The target is the FKBP-type domain of the peptidyl-prolyl cis-trans isomerase FkpA from Escherichia coli O6:H1: SDTVVVNYKGTLIDGKEFDNSYTRGEPLSFRLDGVIPGWTEGLKNIKKGGKIKLVIPPELAYGKAGVPGIPPNSTLVFDVELLDVK

The starting binder is a nanobody (VHH) of 123 residues: DVQLVESGGGLVQPGGSLRLSCAASGFTFSTYNMGWFRQAPGKEREFIGAINWLNDITFYAVSVKGRFTISRDNSKNTLYLQMNSLRPEDTAVYYCAATLSGLYLDPYYFDYWGQGTLVTVSS

Modelled complex:
């Protein structure tokens, strides 16, 4: 399973940010098999150096569960820059 | 070294209030999501609530909503839990926790954990 290194910005459908690696000041690493399904599917065919906008319905994110910063039944919008695949 | 140190626990009567603090060091506090958990004797660890690092939106477990309030002070690297209208079932060891990201499949994954502070609600 691949690990990706990304810069990203995550917002709710109304534009409210819940995470932003650029504001945090560093990229983050994720295992693709350990993240929400919308990321796993969305990043499947992107290459190192690529950028993508993901609009992820609740079914491919957290569904009816509430999590910190993301209300139940939220559609999530990410701008993702793939920096590396390990 | 990352440290999360809870304080403010103790014995309190039913209906009372208590304020817990969690002093953080060894990481950039202002860029971490922070949460509170508790564990009663013989029970699994229970999520209490969390506060998002970027937008400060709080989220609470149904069992404590309306009675507990989470806040943070980035200038002091401190997380707070204000507990009101305490009940005997709130008796537990309370833990603060920190996580960098909420993208993980496990919504309750946290990178760092404190050692806990005991809250006893009893006559």
């Amino acid at each position: 399973s691949d690990t990706v290194v990304v810069n990203y910005k995550g917002t709710l459908i109304d534009g409210k940010e819940f995470d932003n690696s650029y504001t945090r000041g560093e990229p983050l690493s994720f295992r693709l098999d350990g993240v929400i399904p919308g990321w796993t599917e969305g990043l499947k065919n992107i290459k190192k150096g690529g950028k993508i906008k993901l609009v992820i319905p609740p079914e491919l994110a957290y569904g009816k569960a509430g999590v910190p910063g993301i209300p139940p039944n939220s559609t999530l919008v990410f701008d993702v820059e793939l920096l590396d695949v390990k | 070294d990352v440290q999360l140190v809870e304080s403010g626990g103790g014995l309190v009567q039913p209906g009372g209030s208590l304020r817990l603090s969690c002093a953080a060091s060894g990481f950039t506090f202002s860029t971490y999501n922070m949460g509170w958990f508790r564990q009663a004797p013989g029970k699994e660890r229970e999520f209490i609530g969390a506060i998002n690092w970027l937008n400060d939106i709080t989220f609470y477990a149904v069992s404590v909503k309306g009675r507990f309030t989470i806040s943070r002070d980035n200038s002091k690297n401190t997380l707070y839990l204000q507990m009101n209208s305490l009940r005997p079932e709130d008796t537990a060891v309370y833990y603060c926790a920190a996580t960098l990201s909420g993208l993980y499949l496990d919504p309750y994954y946290f990178d760092y954990w404190g050692q806990g502070t005991l809250v006893t609600v009893s006559s």

The site is a hydrophobic pocket lined by the target's Tyr8, Phe30, Ile36, Trp39, Tyr62 and Phe78, and the binder's CDR3 fills it with Leu103. Around the rim, CDR2 lies against the target's Lys16 to Asp19 stretch and its Pro68 loop, while CDR1 meets target Arg24. Numbering runs sequentially along each chain and follows no antibody scheme. All the structures and binding effects here come from prediction, with nothing measured at the bench.

The first step modifies the binder through T31V/N52Q, and its predicted affinity for the target falls sharply. In the starting design, Thr31 of CDR1 rests against target Arg24 and hydrogen-bonds to it through its own backbone, while Asn52 of CDR2 bonds to the backbone of target Phe18 and touches Gly69. The variant cannot be placed on the target with confidence, so there are no new contacts to read, and neither replacement can be singled out. The starting design remains the running best.

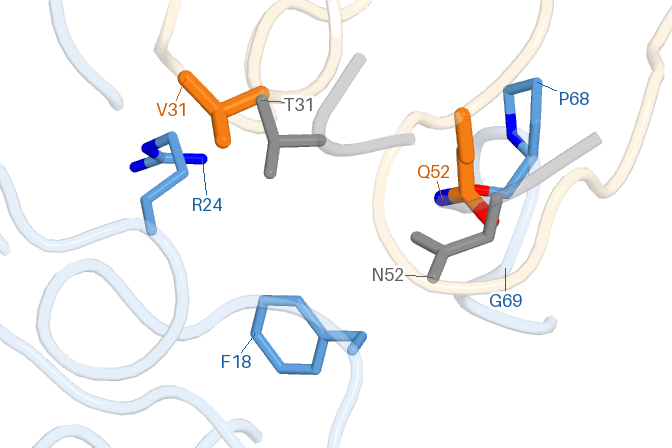
T31V/N52Q is shown with the old side chains in gray, the new ones in orange, and target Phe18, Arg24, Pro68 and Gly69 in blue. The close-ups each come from a single predicted structure, whose polar contacts are dashed; some don't hold up in repeat predictions, and the text doesn't count them.

G102T/L105R, when placed in the running best, shifts predicted binding favorably. Both positions are in CDR3, where Thr102 keeps the backbone hydrogen bond that glycine makes to target Tyr62. Leu105 lies on target Val35 and Pro37 and pairs its backbone with that of Gly34. Arginine gives up Pro37 but adds hydrogen bonds to the target's Val35 backbone and Thr40, which suggests that this edge of the pocket suits a long hydrogen-bond donor. The step does not separate the two replacements, and both are carried forward.

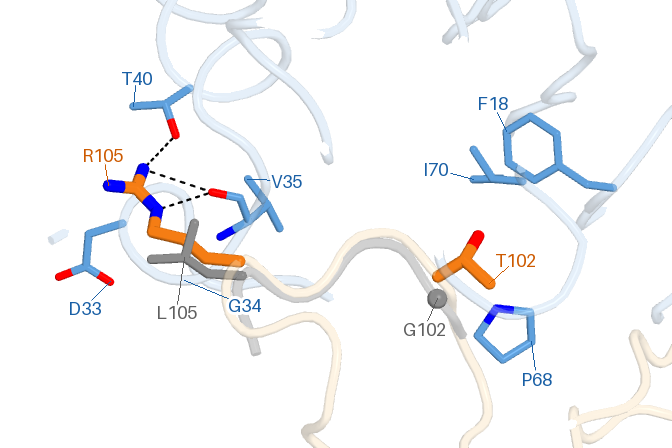
G102T/L105R is shown with target Phe18, Gly34, Val35, Thr40 and Pro68.

Predicted affinity after Y104H is improved. Tyr104 in CDR3 leans on target Phe30 and bonds through its backbone to Tyr62, and histidine keeps only the bond. Elsewhere in the loop, however, the binder's Thr102, Leu103 and Pro107 gain packing against target Pro68, Ile36 and Ala65, respectively. The smaller ring may let CDR3 settle more closely into the site. His104 joins the running best.

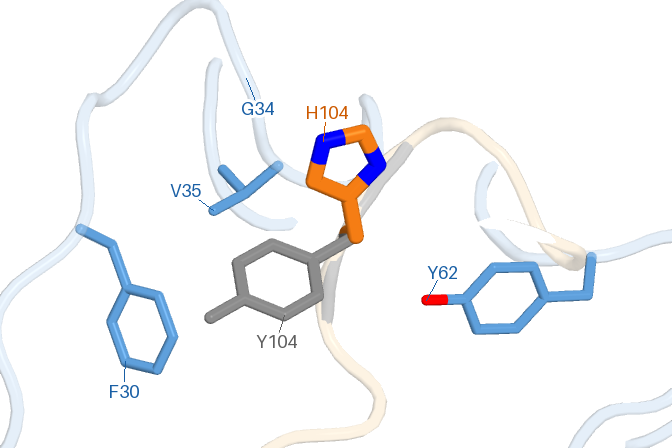
Y104H is shown beside target Phe30, Gly34, Val35 and Tyr62.

The N52W/F59I variant, built from the running best, is predicted to be much the weaker binder. By now the binder's Asn52 bonds to the backbones of target Phe18 and Pro68, tying together two parts of the rim. Tryptophan keeps the Phe18 bond but not the other, and further along CDR2, Ile59 touches target Pro68 where phenylalanine touches Gly66. The binder's Asn33 and Ala50 come off Pro68, and its Trp53 loses a bond to target Asp19 as Thr102 gains one. Crowding at position 52 is a plausible cause, though the pair alone cannot show it. Neither replacement is kept.

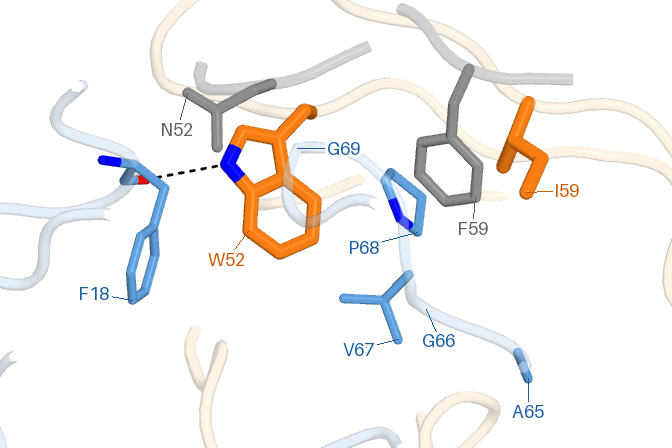
N52W/F59I is shown with target Phe18, Gly66, Pro68 and Gly69.

Applied to the running best, N52Y/S101T is predicted to be strongly detrimental to binding. Locally it looks attractive: Tyr52 bonds to the backbones of target Phe18 and Asp19, and Thr101 in CDR3 keeps serine's contact with target Phe30 while adding bonds to Tyr8 and Asp19. But position 52 loses its bond to target Pro68, binder Asn33 leaves that proline, and binder Trp53 and Leu54 lose their hold on Asp19. The new hydrogen bonds apparently do not pay for the disturbed neighbors, and the pair is dropped.

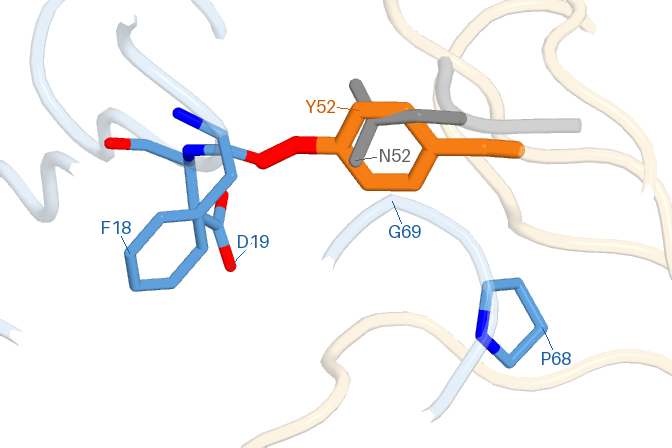
N52Y is shown with target Phe18, Asp19, Pro68 and Gly69.

With N52W as the only change, the binder's computed affinity falls steeply. The indole lies against target Pro68 and Gly69 but here makes none of asparagine's backbone hydrogen bonds. The binder also loses the packing of Thr31 on target Arg24 and of Asn33 on Pro68, along with the bond from Trp53 to Asp19. Tryptophan is therefore damaging without F59I, probably because it is too large for the space, and Asn52 stays.

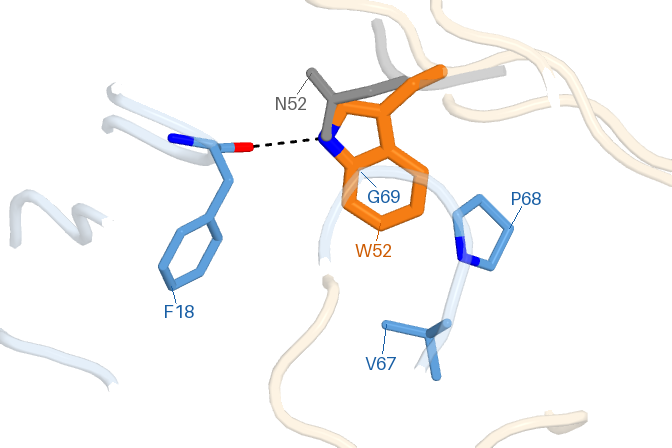
N52W is shown with target Phe18, Val67, Pro68 and Gly69.

Placing R105K in the running best leaves predicted binding about where it was. Lysine keeps the backbone pairing with target Gly34 and the packing on Val35, and trades arginine's bonds to Val35 and Thr40 for one to the Asp33 backbone. Binder Thr31 also stops packing against target Arg24. A long, positively charged donor seems able to find alternative partners along this edge. With no clear gain, the running best keeps arginine.

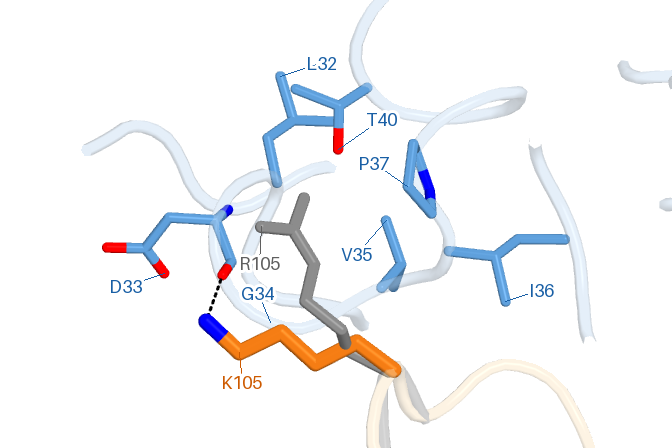
R105K is shown beside target Asp33, Gly34, Val35 and Thr40.

After I51W/L103M, modelled affinity is reduced. Position 51 in CDR2 only grazes target Pro68 with either side chain. Met103 keeps leucine's aromatic partners in the pocket and the backbone bond to target Ile36, but packs against Asp19 in place of Ile36. Binder Asn55 and Thr102 gain hydrogen bonds, while Thr31 and Trp53 lose theirs and Asn52 stops packing on target Phe18. Branched leucine may fit the pocket better than flexible methionine, although the bulky Trp51 could equally be responsible. Both are discarded.

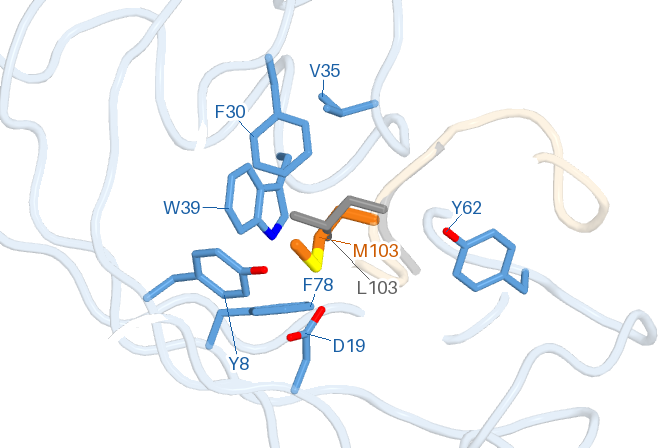
L103M is shown among target Tyr8, Asp19, Phe30, Trp39, Tyr62 and Phe78.

Built from the running best, L54N/N55L is expected to bind far more weakly. In CDR2, Leu54 covers target Glu17, Phe18 and Asp19, and Asn55 bonds to the Glu17 backbone. With the side chains exchanged, neither holds a consistent contact, and binder Asn52 loses its packing on target Phe18 and its bond to Pro68. The composition of the loop is the same, so what seems to matter is where the nonpolar and polar groups sit. The original order stays.

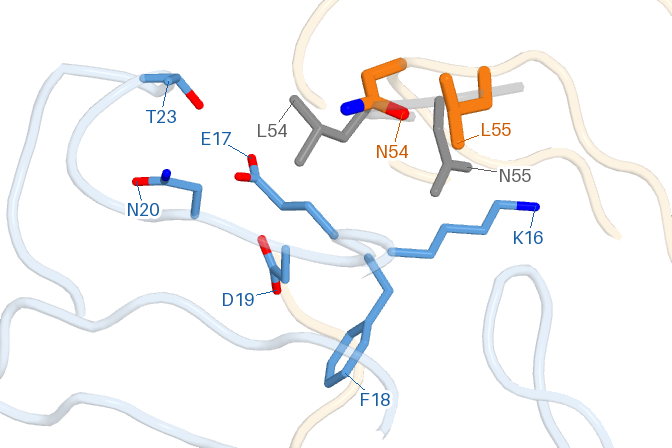
L54N/N55L is shown along target Lys16, Glu17, Phe18 and Asp19.

In this binder, I57Y/F110Y is predicted to be beneficial for binding. Ile57 in CDR2 touches target Lys16, whereas tyrosine lies along Gly69, Ile70 and Pro71, and binder Asn55 gains a bond to the Gly69 backbone. A loop rich in glycine and proline offers a good surface for a flat ring. Position 110 in CDR3 hardly reaches target Pro68 before or after. The contacts point toward Tyr57, but a contribution from Tyr110 cannot be excluded, and both enter the running best.

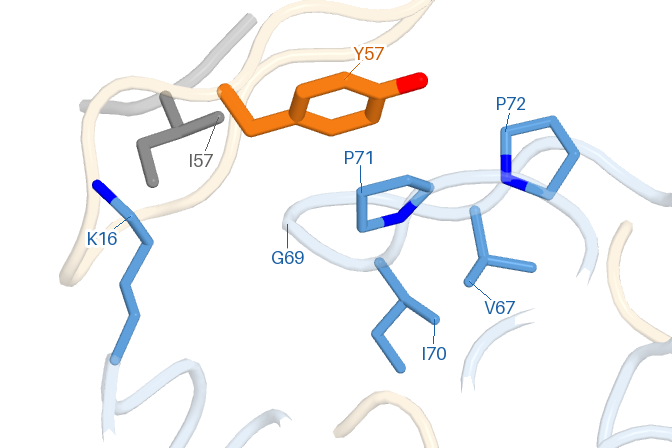
I57Y is shown with target Lys16, Gly69, Ile70 and Pro71.

The binder is next modified through L100W/Y108Q, both in CDR3, and its predicted affinity drops a long way. Trp100 keeps leucine's backbone bond to target Arg24 and its packing on Arg24 and Leu28, while Gln108 loses tyrosine's faint contact with target Ala65 and Gly66. These local changes explain little. Further off, binder Thr31 stops packing on Arg24 and Asn52 lets go of target Pro68, hinting that one replacement or both alter how the nanobody sits. Neither is kept.

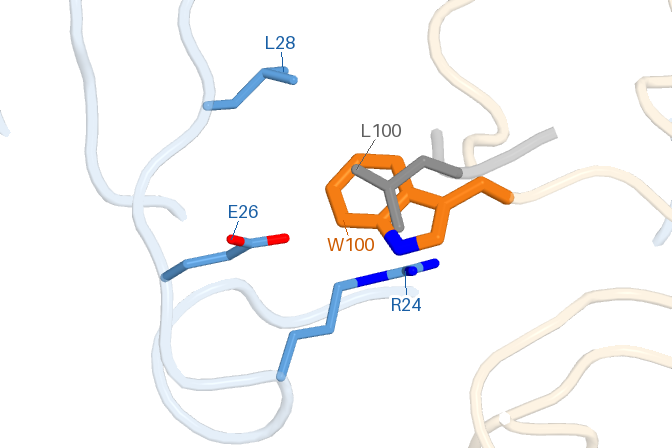
L100W is shown beside target Arg24, Glu26 and Leu28.

R105L, which returns the starting residue to the running best, shifts computed binding very unfavorably. Leucine retains only the backbone pairing with target Gly34, losing arginine's contacts with Val35 and Thr40. Across the site, binder Asn33, Asn55 and Tyr57 lose contacts with target Pro68, Gly69 and Ile70, respectively. Since lysine is tolerated here, the likely requirement is a long side chain with a charged, hydrogen-bonding tip. Arg105 is retained.

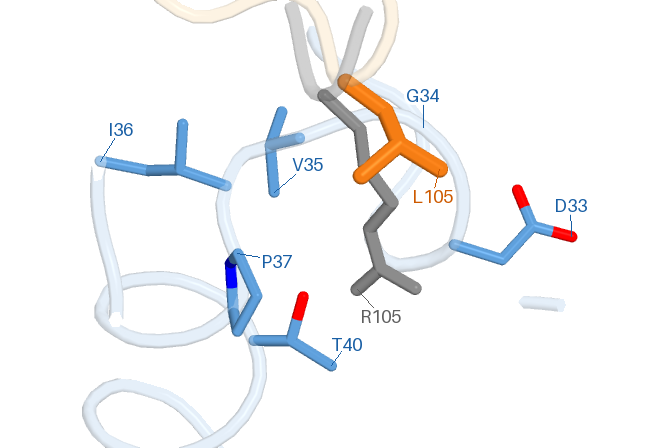
R105L is shown with target Gly34, Val35, Pro37 and Thr40.

Predicted affinity after Y57I/R105L is reduced. Ile57 touches target Lys16 and Gly69 but not Ile70 or Pro71, and binder Asn55 loses its Gly69 bond. Leu105 again lacks arginine's bonds to target Val35 and Thr40, though this time it rests on Val35 and Pro37. The loss is milder than with R105L alone. The recovered packing may account for some of that, but the result cautions against treating Tyr57 as an independent, additive gain. The running best is unchanged.

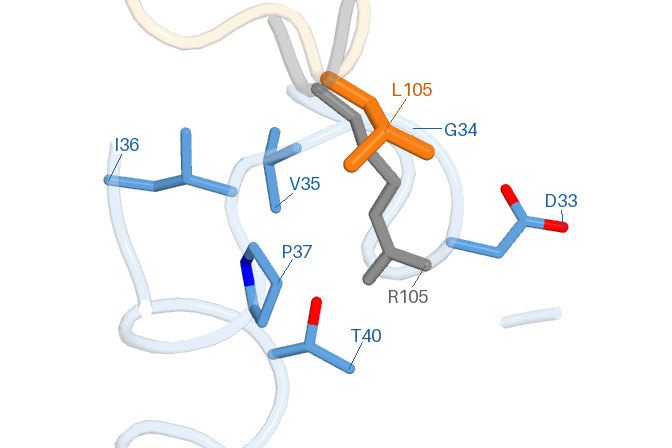
R105L is shown against target Asp33 to Pro37 and Thr40.

The T102R/H104A variant of the running best is predicted to be by far the weaker binder. Thr102 and His104 flank the binder's pocket-filling leucine, each bonding through its backbone to target Tyr62, and Thr102 also touches Pro68. No reliable arrangement of the complex emerges for the variant. Arginine may be too large for the mouth of the pocket, or alanine too small to support the loop, but there are no contacts to decide the matter. The pair is dropped.

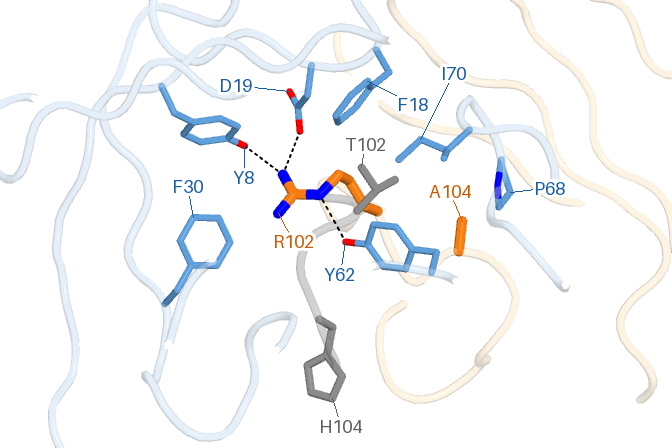
T102R/H104A is shown with target Tyr8, Asp19, Phe30, Tyr62 and Pro68.

Applied alone, N52Y is predicted to be highly detrimental. Tyrosine bonds to the backbones of target Phe18 and Asp19 but gives up asparagine's contacts with Pro68 and Gly69. Binder Asn33 also leaves Pro68, and Asn55 loses target Lys16 and Glu17. Both aromatics tried at position 52 have now fared badly in isolation, supporting the idea that a short amide fits between the two target loops where a ring displaces its neighbors. Asn52 stays.

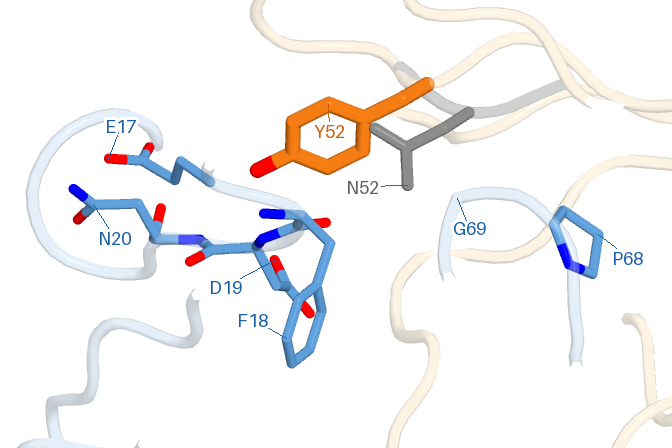
N52Y is shown with target Glu17, Phe18, Asp19, Pro68 and Gly69.

When the binder is modified through F59R/R105S, its expected affinity falls heavily. In the running best, Phe59 lies on target Gly66 and Pro72, and Arg105 reaches Val35 and Thr40. The variant's position on the target is too uncertain to interpret. Serine is probably too short to stand in for arginine, and a charge at 59 may suit that nonpolar patch poorly, but the effects cannot be separated. Neither is carried forward.

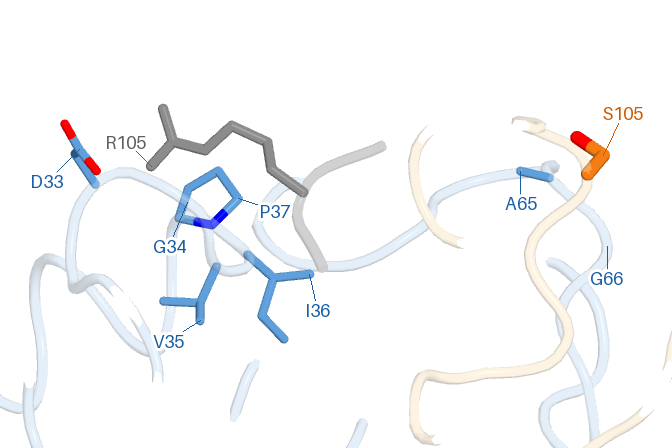
R105S is shown near target Gly34, Val35 and Pro37, with the variant laid onto the earlier design's pose.

L54R/Y57I, introduced into the running best, shifts predicted binding sharply for the worse. Arg54 forms a salt bridge with target Glu17 and a hydrogen bond to Thr23, in place of leucine's packing across Glu17 to Asp19. Ile57 exchanges target Ile70 and Pro71 for Lys16 and Phe18. Although CDR3 gains some packing on target Val67 and Pro68, binder Asn52 loses its bonds to the Phe18 and Pro68 backbones. A surface salt bridge may be poor compensation for a closely seated CDR2, and the pair is set aside.

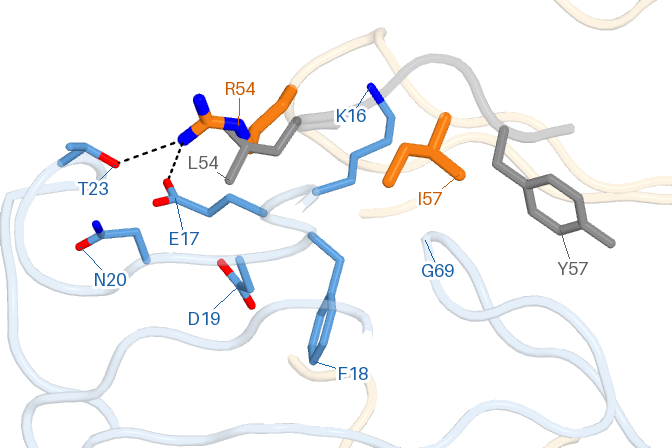
L54R/Y57I is shown with target Lys16, Glu17, Phe18, Thr23 and Gly69.

After N52Y/R105K, computed affinity is greatly reduced. Lys105 behaves as before, bonding to the target's Asp33 backbone instead of Val35 and Thr40. Tyr52 again swaps the bond to target Pro68 for one to Asp19, while binder Thr31, Leu54 and Asn55 lose packing on target Arg24, Phe18 and Lys16, respectively. Given how each replacement fares alone, tyrosine is the likely cause. The running best stands.

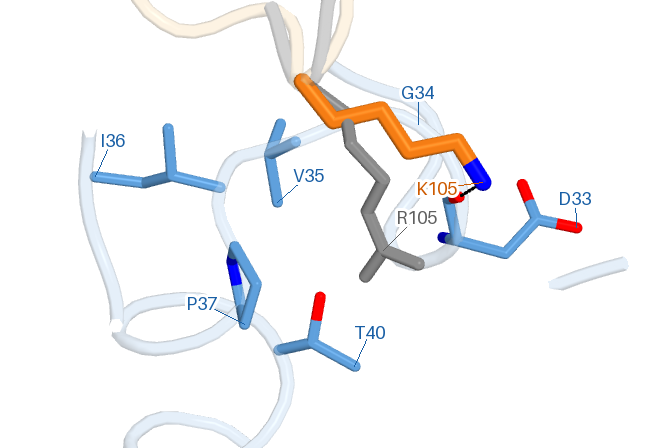
R105K is shown with target Asp33, Gly34, Val35, Pro37 and Thr40.

Made from the running best, the Y57I/L100S variant is modelled as the weaker binder. Ile57 again reaches target Lys16 and Gly69 without Ile70 or Pro71. Ser100 keeps the backbone bond to target Arg24 but lacks leucine's packing on Arg24 and Leu28. Binder Asn55 loses its Gly69 bond, and Thr102 leaves target Pro68 while gaining a bond to Asp19. Less nonpolar surface is probably buried at both positions, though their shares are unknown, and neither replacement is kept.

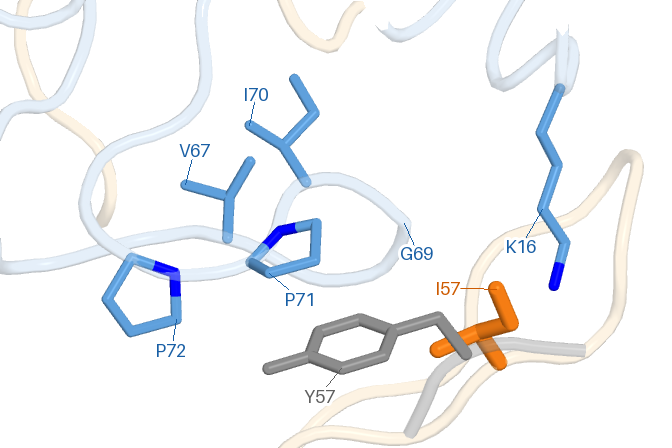
Y57I is shown with target Lys16, Gly69, Ile70 and Pro71.

The best design overall carries I57Y/G102T/Y104H/L105R/F110Y and is predicted to bind far better than the start, with a confidently modelled interface: DVQLVESGGGLVQPGGSLRLSCAASGFTFSTYNMGWFRQAPGKEREFIGAINWLNDYTFYAVSVKGRFTISRDNSKNTLYLQMNSLRPEDTAVYYCAATLSTLHRDPYYYDYWGQGTLVTVSS

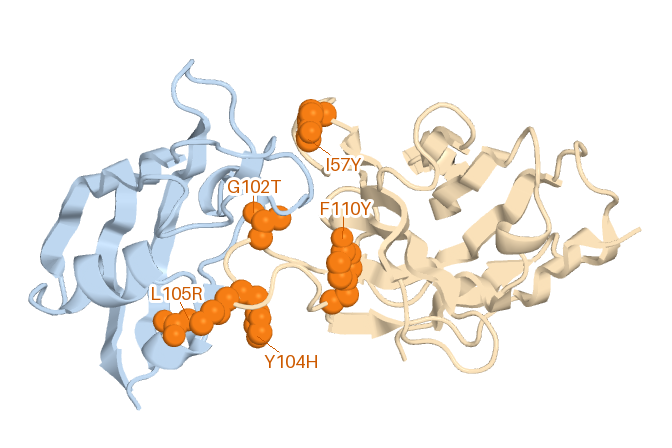
The whole final complex is shown with the target in pale blue, the binder in pale orange, and the side chains that differ from the start as orange spheres.

Against this target, the predictions favor a hydrophobic plug in the aromatic pocket, surrounded by hydrogen bonds that largely involve backbone. The binder's Leu103 is that plug, with Thr102 and His104 on either side bonding to target Tyr62. Histidine does better than tyrosine at 104, whereas threonine's own contribution at 102 is never isolated. Position 105 does best with a long, positively charged donor for the target's Asp33 to Thr40 edge, arginine and lysine serving about equally, and the binder's Leu100 supplies aliphatic packing against target Arg24 and Leu28.

In CDR2, the predictions favor a small amide at 52, bridging the backbones of target Phe18 and Pro68, with leucine at 54 and asparagine at 55. The binder's aromatic Tyr57 and Phe59 lie along the target's Gly66 to Pro72 loop, though the evidence for them, as for 54, 55, 100 and 103, comes only from paired replacements. The clearest things to avoid are a large ring at 52 and leucine at 105. More generally, the predictions do not reward a new hydrogen bond or salt bridge that arrives at the expense of CDR2's existing fit against the rim.